The target is a bacterial VRR-NUC domain-containing protein.

Target sequence: MLESKIEAKVTEYAKKQGLLVYKFTSPNNKGVPDRIFIYKGNVFFIEFKSARGRFSKLQKFTIEQIKNNSIAVYTVRNVQHGIRIIKNYVDREKLY

Starting nanobody, numbered sequentially along the chain: QVQLQESGGGLVQPGGSLRLSCAASGLTGRIFAASWYRQAPGKERELVATTNALRGTTQYADSVKGRFTISRDNAKNTVSLQMNSLKPEDTAVYYCNLDAHERDGSAMYWGQGTQVTVSS

Modelled complex:
């Protein structure tokens, strides 16, 4: 499946669950993750890849910097994986 | 390849205790969040305990508050669930769920489950 289709399906699911989801861009850094997700005090990123998609050096560096600042950056290669991540964040917030 | 190995399940009498463990092997990084889910026959999987170092929180389902304690040992890449004062209603397959920072981004993993049976 194309990574753009994976991205669209996961984004649609997340919005239906009440997450804020924005495309994430930085004009001076093409290595930023594809989407930012915001939900009830949680901020995380998802980078969408096809099953065999690889990371550029700039992507690897940028992801490492974000992780070192205590923000999760998930790599999602299929729709089911992305949906499971979203469901877990929704589930966790039900316990508050 | 990351593998989660759950242990500590079994048969126990009401009022007894069990300690579940979840060991993660093959991780290239550190666990930052951990959860335990359970699923009883004919019921949907439910979250019973979660801890998240990025959010700085630990929370429990109302049905287990005061009886269950989740803990992490990042040096050993393990997560545990101490279950005290067990009730027949706690009978379920218990699943470990972990979020970790890996070399190529963050990842979420699931264990295969361990059976807990609370019966006279």
């Amino acid at each position: 499946m194309l990574e753009s289709k994976i991205e669209a399906k996961v984004t649609e699911y997340a919005k239906k669950q009440g997450l804020l989801v924005y495309k994430f861009t930085s004009p001076n850094n093409k290595g930023v993750p594809d989407r930012i997700f915001i939900y009830k005090g949680n901020v995380f990123f998802i980078e969408f890849k096809s099953a065999r998609g690889r990371f550029s050096k700039l992507q690897k560096f940028t992801i490492e910097q974000i992780k070192n600042n205590s923000i999760a950056v998930y790599t999602v290669r299929n729709v089911q994986h992305g949906i499971r991540i979203i469901k877990n964040y929704v589930d966790r917030e039900k316990l508050y | 390849q990351v593998q989660l190995q759950e242990s500590g399940g079994g048969l126990v009498q009401p009022g007894g205790s069990l300690r579940l463990s979840c060991a993660a092997s093959g991780l290239t990084g550190r666990i930052f969040a951990a959860s335990w889910y359970r699923q009883a026959p004919g019921k949907e999987r439910e979250l019973v305990a979660t801890t998240n170092a990025l959010r700085g929180t630990t929370q429990y389902a109302d049905s287990v508050k005061g009886r269950f304690t989740i803990s992490r040992d990042n040096a050993k890449n393990t997560v545990s669930l101490q279950m005290n004062s067990l009730k027949p209603e706690d009978t379920a397959v218990y699943y470990c769920n972990l979020d970790a920072h890996e070399r190529d981004g963050s990842a979420m993993y699931w264990g295969q489950g361990t059976q807990v049976t609370v019966s006279s």

All structures and binding effects here are computed by a model, and none is measured.

If Ser106→Trp were adopted in the starting nanobody, our first template, would it be worth keeping? No, predicted binding declines sharply. Ser106, in CDR3, lies against the target's Ala72, Val73 and Tyr74, and both its backbone and its hydroxyl hydrogen-bond to the backbone of Val73. With tryptophan, the model cannot place the binder reliably. So close an approach to a target strand probably leaves no room for an indole ring.

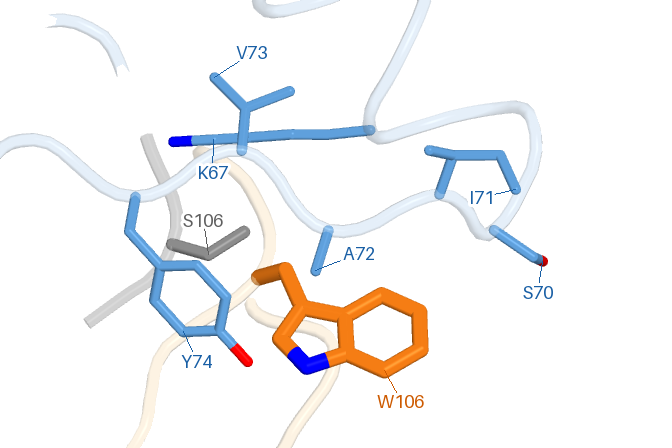
Ser106→Trp beside the target's Ala72, Val73 and Tyr74, with the old side chain in gray, the new one in orange and target residues in blue. In every panel, a dashed line is a polar contact in that particular model; the text goes by what most predictions agree on, which may be fewer bonds.

How does His101→Leu compare with the template? It is predicted to underperform. Leucine at this CDR3 position touches the target's Lys67 and Ala72, just as histidine does. Elsewhere, the binder's Met108 gains contact with target Arg84, but its Asp104 loses a backbone hydrogen bond to target Thr75. The cost may lie in a shift of the loop, since the local contacts do not explain it.

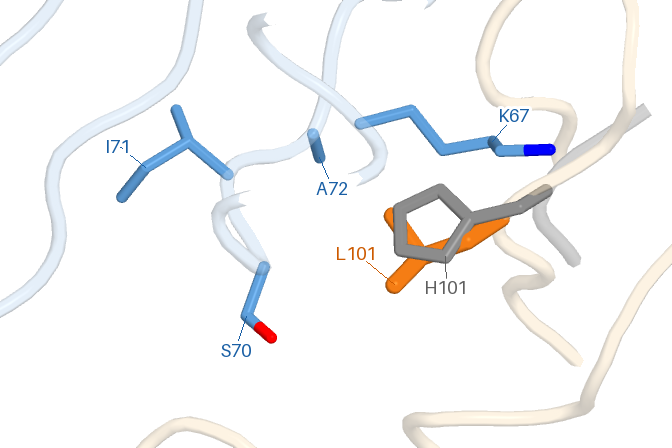
His101→Leu near the target's Lys67 and Ala72.

Does Ala107→Leu render the binder more or less effective? Less effective, the model predicts. Ala107 in CDR3 only grazes the target's Tyr74. Leucine rests against target Thr75, and the binder's Ser106 gains a backbone hydrogen bond to that same threonine. These apparent gains leave the decline unexplained, and show that added contact need not make a better design.

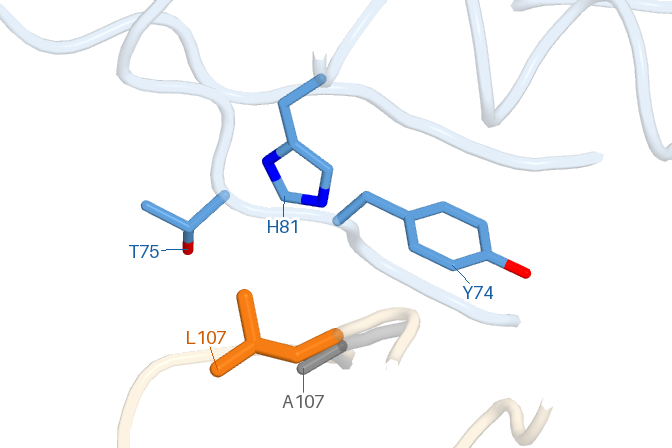
Ala107→Leu with the target's Tyr74, Thr75 and His81.

What is the binding consequence of Met108→Ile? Predicted binding is enhanced, and this design becomes the template. Methionine, late in CDR3, lies on Ile85 and Asn88 of a target helix. Isoleucine leaves Asn88, keeps Ile85 and adds Tyr74, His81 and Arg84, so its compact, branched shape seems to fit better between helix and strand.

The binder's neighboring contacts adjust too: Phe32 reaches target Tyr74 and Leu54 reaches target Ala72. Its Ser106 gives up packing against target Ala72 and Val73 but gains a backbone hydrogen bond with Thr75.

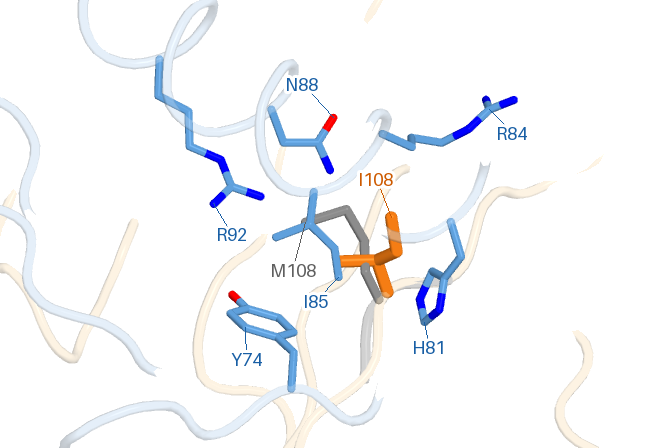
Met108→Ile among the target's Tyr74, His81, Arg84, Ile85 and Asn88.

Would His101→Tyr be worth adopting? No, modelled binding declines. In this template histidine touches only the target's Lys67, as does tyrosine, while the binder's Leu54 loses its contact with target Ala72. The larger ring finds no new partner. Histidine's size and polarity may suit this spot better than either replacement, though the contacts do not establish why.

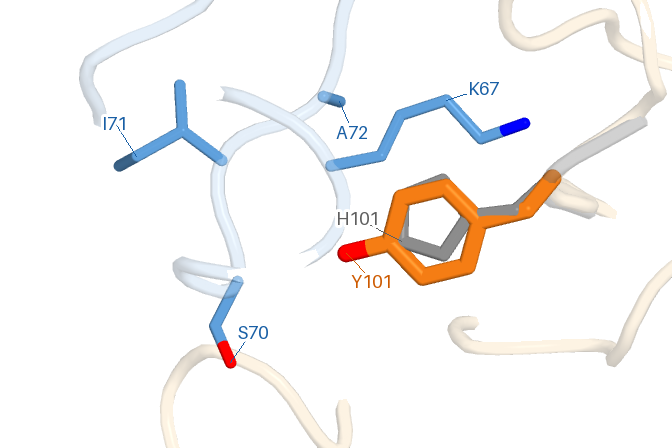
His101→Tyr near the target's Lys67 and Ala72.

How does Ser106→Ala fare against the template? It is predicted to outperform it, and takes over as the template. Alanine retains the backbone hydrogen bonds with target Val73 and Thr75 and the packing against Tyr74. The hydroxyl's bond to Val73 goes, as does a backbone hydrogen bond from the binder's Glu102 to target Lys67. Main-chain pairing appears to be what matters here, and a methyl group may fit the tight space more easily.

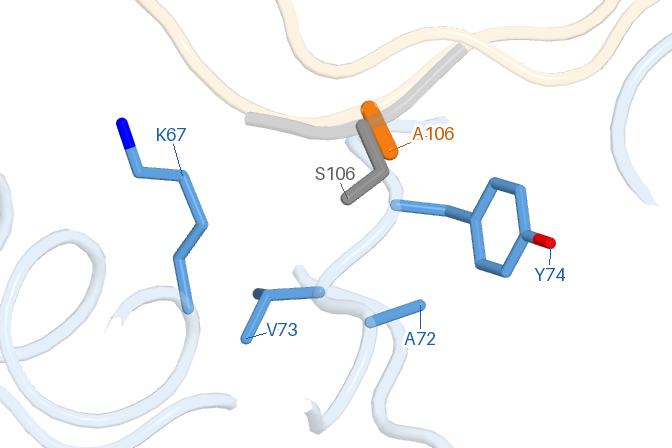
Ser106→Ala beside the target's Ala72, Val73 and Tyr74.

Does Thr57→Ser make the binder more or less effective? It is expected to be less effective. Both residues at this CDR2 position touch the target's terminal Tyr96 and hydrogen-bond to it. The visible loss is elsewhere, where the binder's framework Tyr37 no longer hydrogen-bonds to target Asn88. Threonine's methyl group may help steady the binding surface, but the link is uncertain.

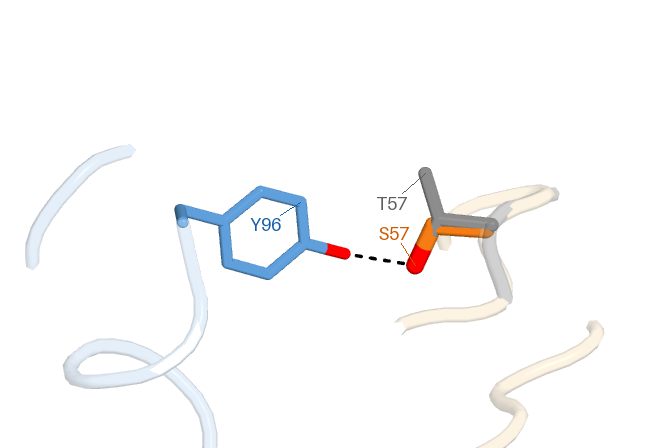
Thr57→Ser beside the target's Tyr96.

What does Ile108→Leu do to binding? It reduces predicted binding. Leucine keeps the contacts with target Arg84 and Ile85, along with a backbone hydrogen bond to His81 seen in this template. However, it trades packing against His81 for Asn88, which methionine also touched. Since leucine and isoleucine are isomers, shape is the likely cause: branching next to the backbone seems to suit this site.

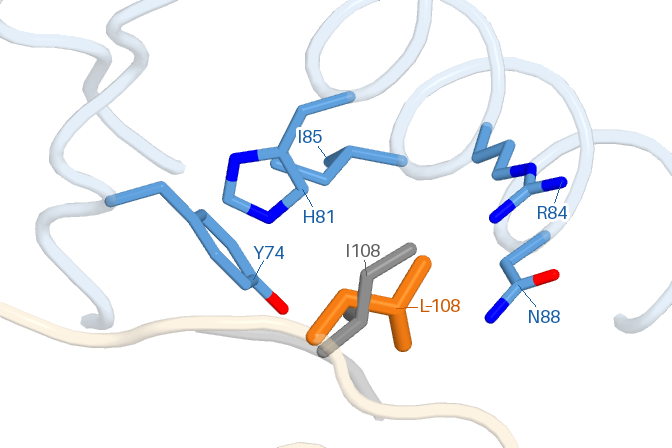
Ile108→Leu among the target's His81, Arg84, Ile85 and Asn88.

If Arg55→Leu were adopted, would it be worth keeping? No, binding is predicted to fall. Arg55 in CDR2 lies against the target's Asn42 and forms a salt bridge with its Glu93. Leucine merely brushes Asn42 and has no charge to offer the glutamate. This polar patch probably calls for arginine's reach and positive charge.

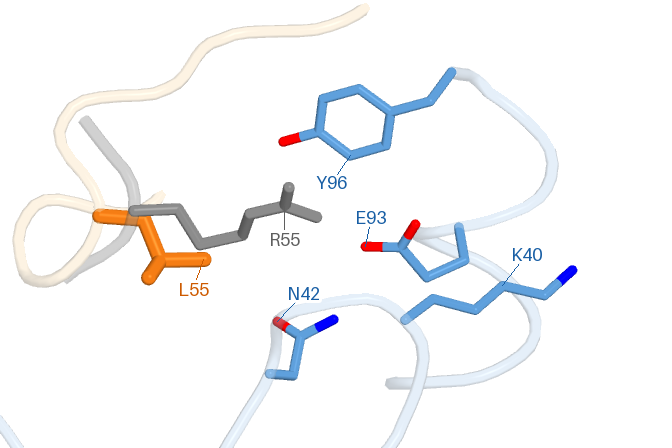
Arg55→Leu near the target's Asn42 and Glu93.

How does Asp104→Ala compare with the template? It underperforms in the prediction. Either residue at this CDR3 position touches the target's Phe55 and makes a backbone hydrogen bond to its Thr75, so the contacts give no reason for the drop. Aspartate might support the loop's shape or complement nearby positive charge on the target, but both ideas are conjecture.

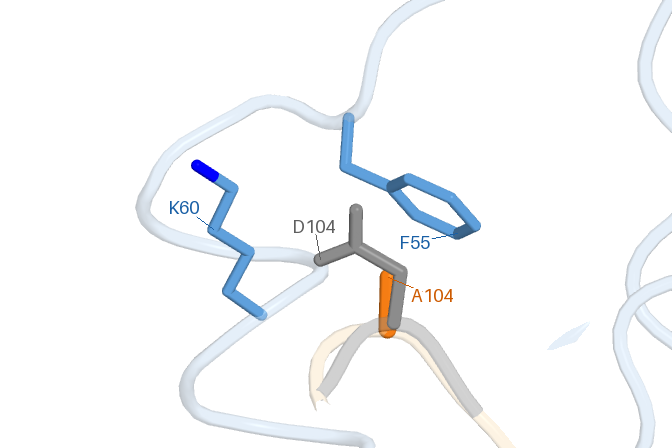
Asp104→Ala with the target's Phe55 and Lys60.

Does Thr50→Asp leave the binder more or less effective? Less effective, according to the model. Thr50 in CDR2 sits against the target's Arg92, and aspartate keeps that contact while adding a salt bridge. However, this arginine already pairs with the binder's Asp99. A second carboxylate may cost more in shed water and charge repulsion than the new bridge returns.

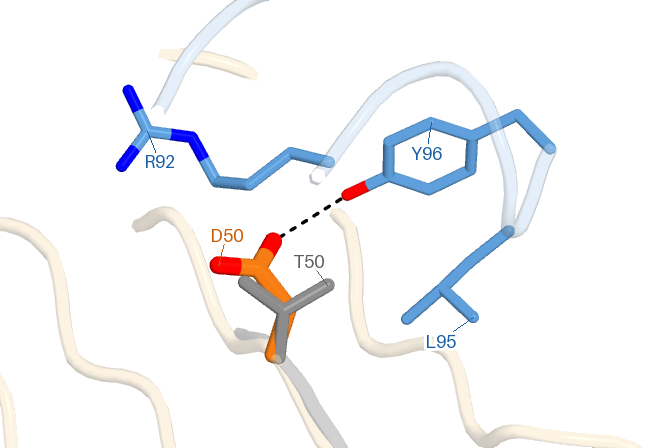
Thr50→Asp near the target's Arg92, Leu95 and Tyr96.

What is the consequence of Ala106→Val? Predicted binding is greatly reduced. Alanine allows backbone pairing with target Val73 and Thr75 while touching Tyr74, whereas valine yields no dependable model of the complex. Just two extra methyl groups seem enough to crowd the target strand.

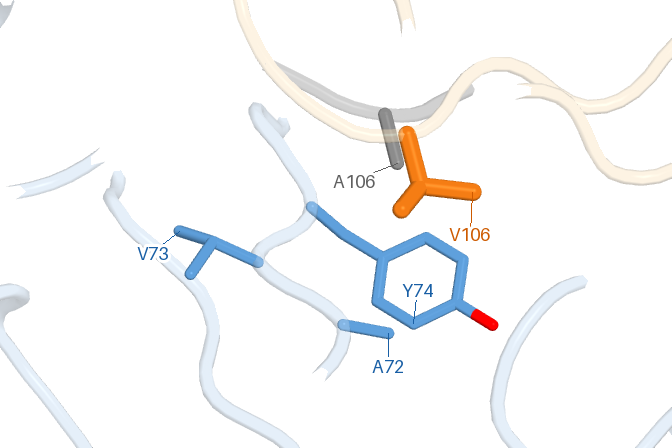
Ala106→Val beside the target's Ala72, Val73 and Tyr74.

Would Asp99→Gly be worth keeping? No, computed binding declines steeply. Asp99 in CDR3 hydrogen-bonds to the target's Tyr74 and forms a salt bridge with its Arg92, engaging strand and helix at once. With glycine, the binder's placement becomes uncertain. Losing both links is a plausible cause, and glycine's flexibility may also loosen the loop.

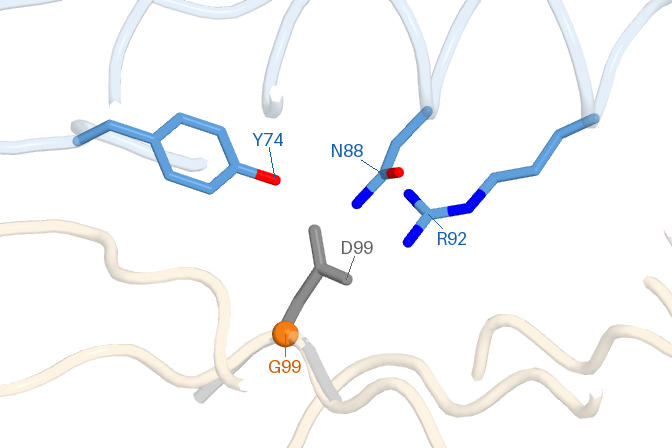
Asp99→Gly laid onto the template's pose, with the target's Tyr74, Asn88 and Arg92.

How does Ala106→Tyr measure up to the template? It is predicted to fall far short. In place of alanine's close pairing with target Val73 and Thr75, the model finds no convincing way to dock the binder. Tyrosine, valine and tryptophan differ in chemistry but are all larger than serine and alanine, which points to a size limit.

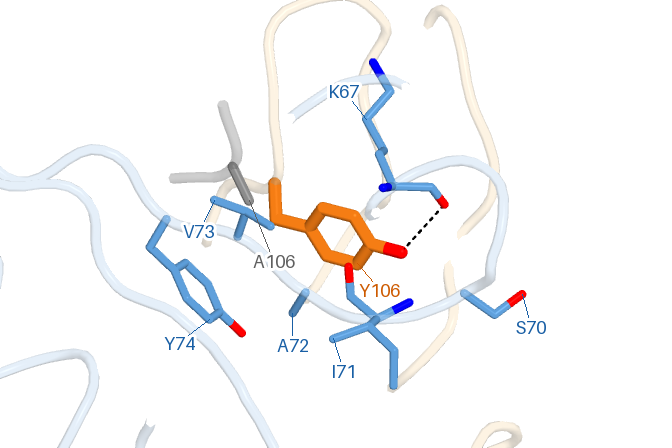
Ala106→Tyr beside the target's Ala72, Val73 and Tyr74.

Does Arg55→Glu render the binder more or less effective? Far less effective, the model predicts. The salt bridge to target Glu93 and the contact with Asn42 disappear, and glutamate only skims Tyr96. The binder's Leu54 and Thr57 also lose their packing against target Ala72 and Tyr96, respectively. Leucine only removes the positive charge, while glutamate reverses it, so repulsion from Glu93 may explain the greater loss.

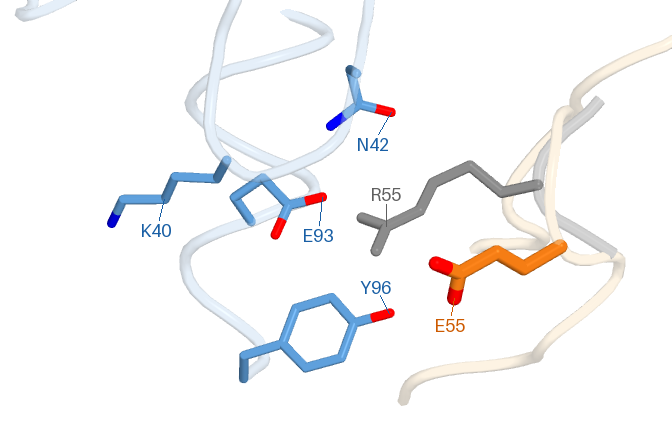
Arg55→Glu near the target's Asn42, Glu93 and Tyr96.

What does Ala33→Ile mean for binding? Predicted binding is enhanced, making this design the template. Ala33 in CDR1 scarcely reaches the target's Arg92, while isoleucine nestles against both Arg92 and Tyr89. The binder's Asp99 also gains packing against target Tyr74, although its Tyr37 loses packing against target Asp91. The larger nonpolar side chain probably fills spare room beside the tyrosine ring and the arginine's hydrocarbon stem.

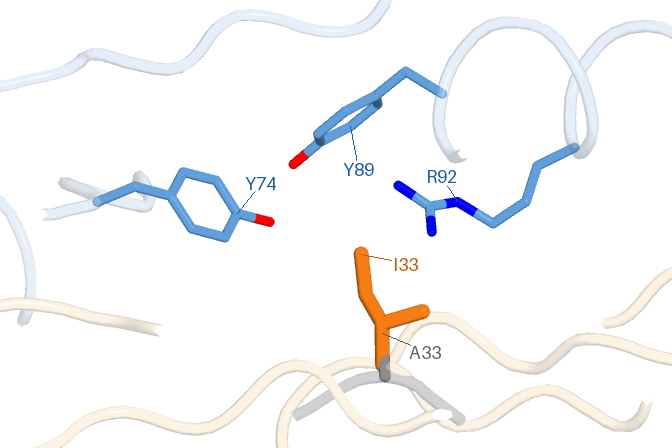
Ala33→Ile with the target's Tyr74, Tyr89 and Arg92.

If Leu54→Tyr were adopted, would it be worth keeping? Not especially: predicted binding barely changes, and the template stays. Leu54 in CDR2 touches the target's Ser70, and tyrosine extends along that loop to Ile71 and Ala72. The binder's His101 also gains contact with target Ala72, and its Ile108 a backbone hydrogen bond to target His81. The contacts do not reveal why these additions bring no clear benefit.

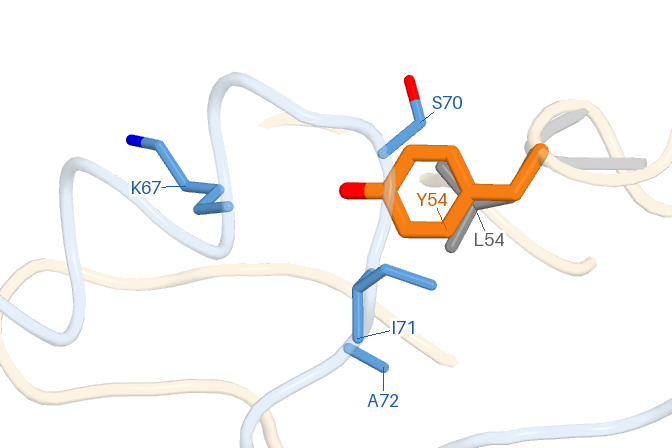
Leu54→Tyr near the target's Ser70, Ile71 and Ala72.

The best design overall is Ala33→Ile/Ser106→Ala/Met108→Ile. Its interface is modelled with confidence, and it is predicted to bind far better than the starting nanobody.

Final sequence: QVQLQESGGGLVQPGGSLRLSCAASGLTGRIFIASWYRQAPGKERELVATTNALRGTTQYADSVKGRFTISRDNAKNTVSLQMNSLKPEDTAVYYCNLDAHERDGAAIYWGQGTQVTVSS

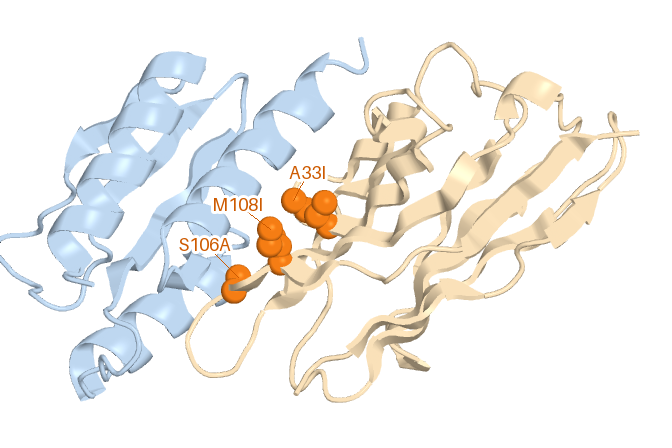
The whole final complex, with the target in pale blue, the binder in pale orange and the side chains that differ from the start as orange spheres.

Against this target, the predictions favor a binder that pairs with the Val73–Thr75 strand and fits closely against the neighboring helix. Binder position 106 needs a very small side chain, with alanine the best tried. Isoleucine is favored at 108, against target His81, Arg84 and Ile85, and at 33, against target Tyr89 and Arg92. Two charged binder residues appear to anchor the fit: Asp99, linking target Tyr74 and Arg92, and Arg55, facing target Glu93. The binder's framework Tyr37, Leu47 and Trp110 also meet the target helix, though their contribution is untested.

The predictions argue most strongly against bulk at binder position 106, glycine at 99 and a negative charge at 55. They also favor keeping the binder's Thr50, Thr57, His101, Asp104 and Ala107 over the replacements tried, while position 54 accepts leucine or tyrosine. An extra contact, even a salt bridge, is not by itself a reason to expect tighter binding.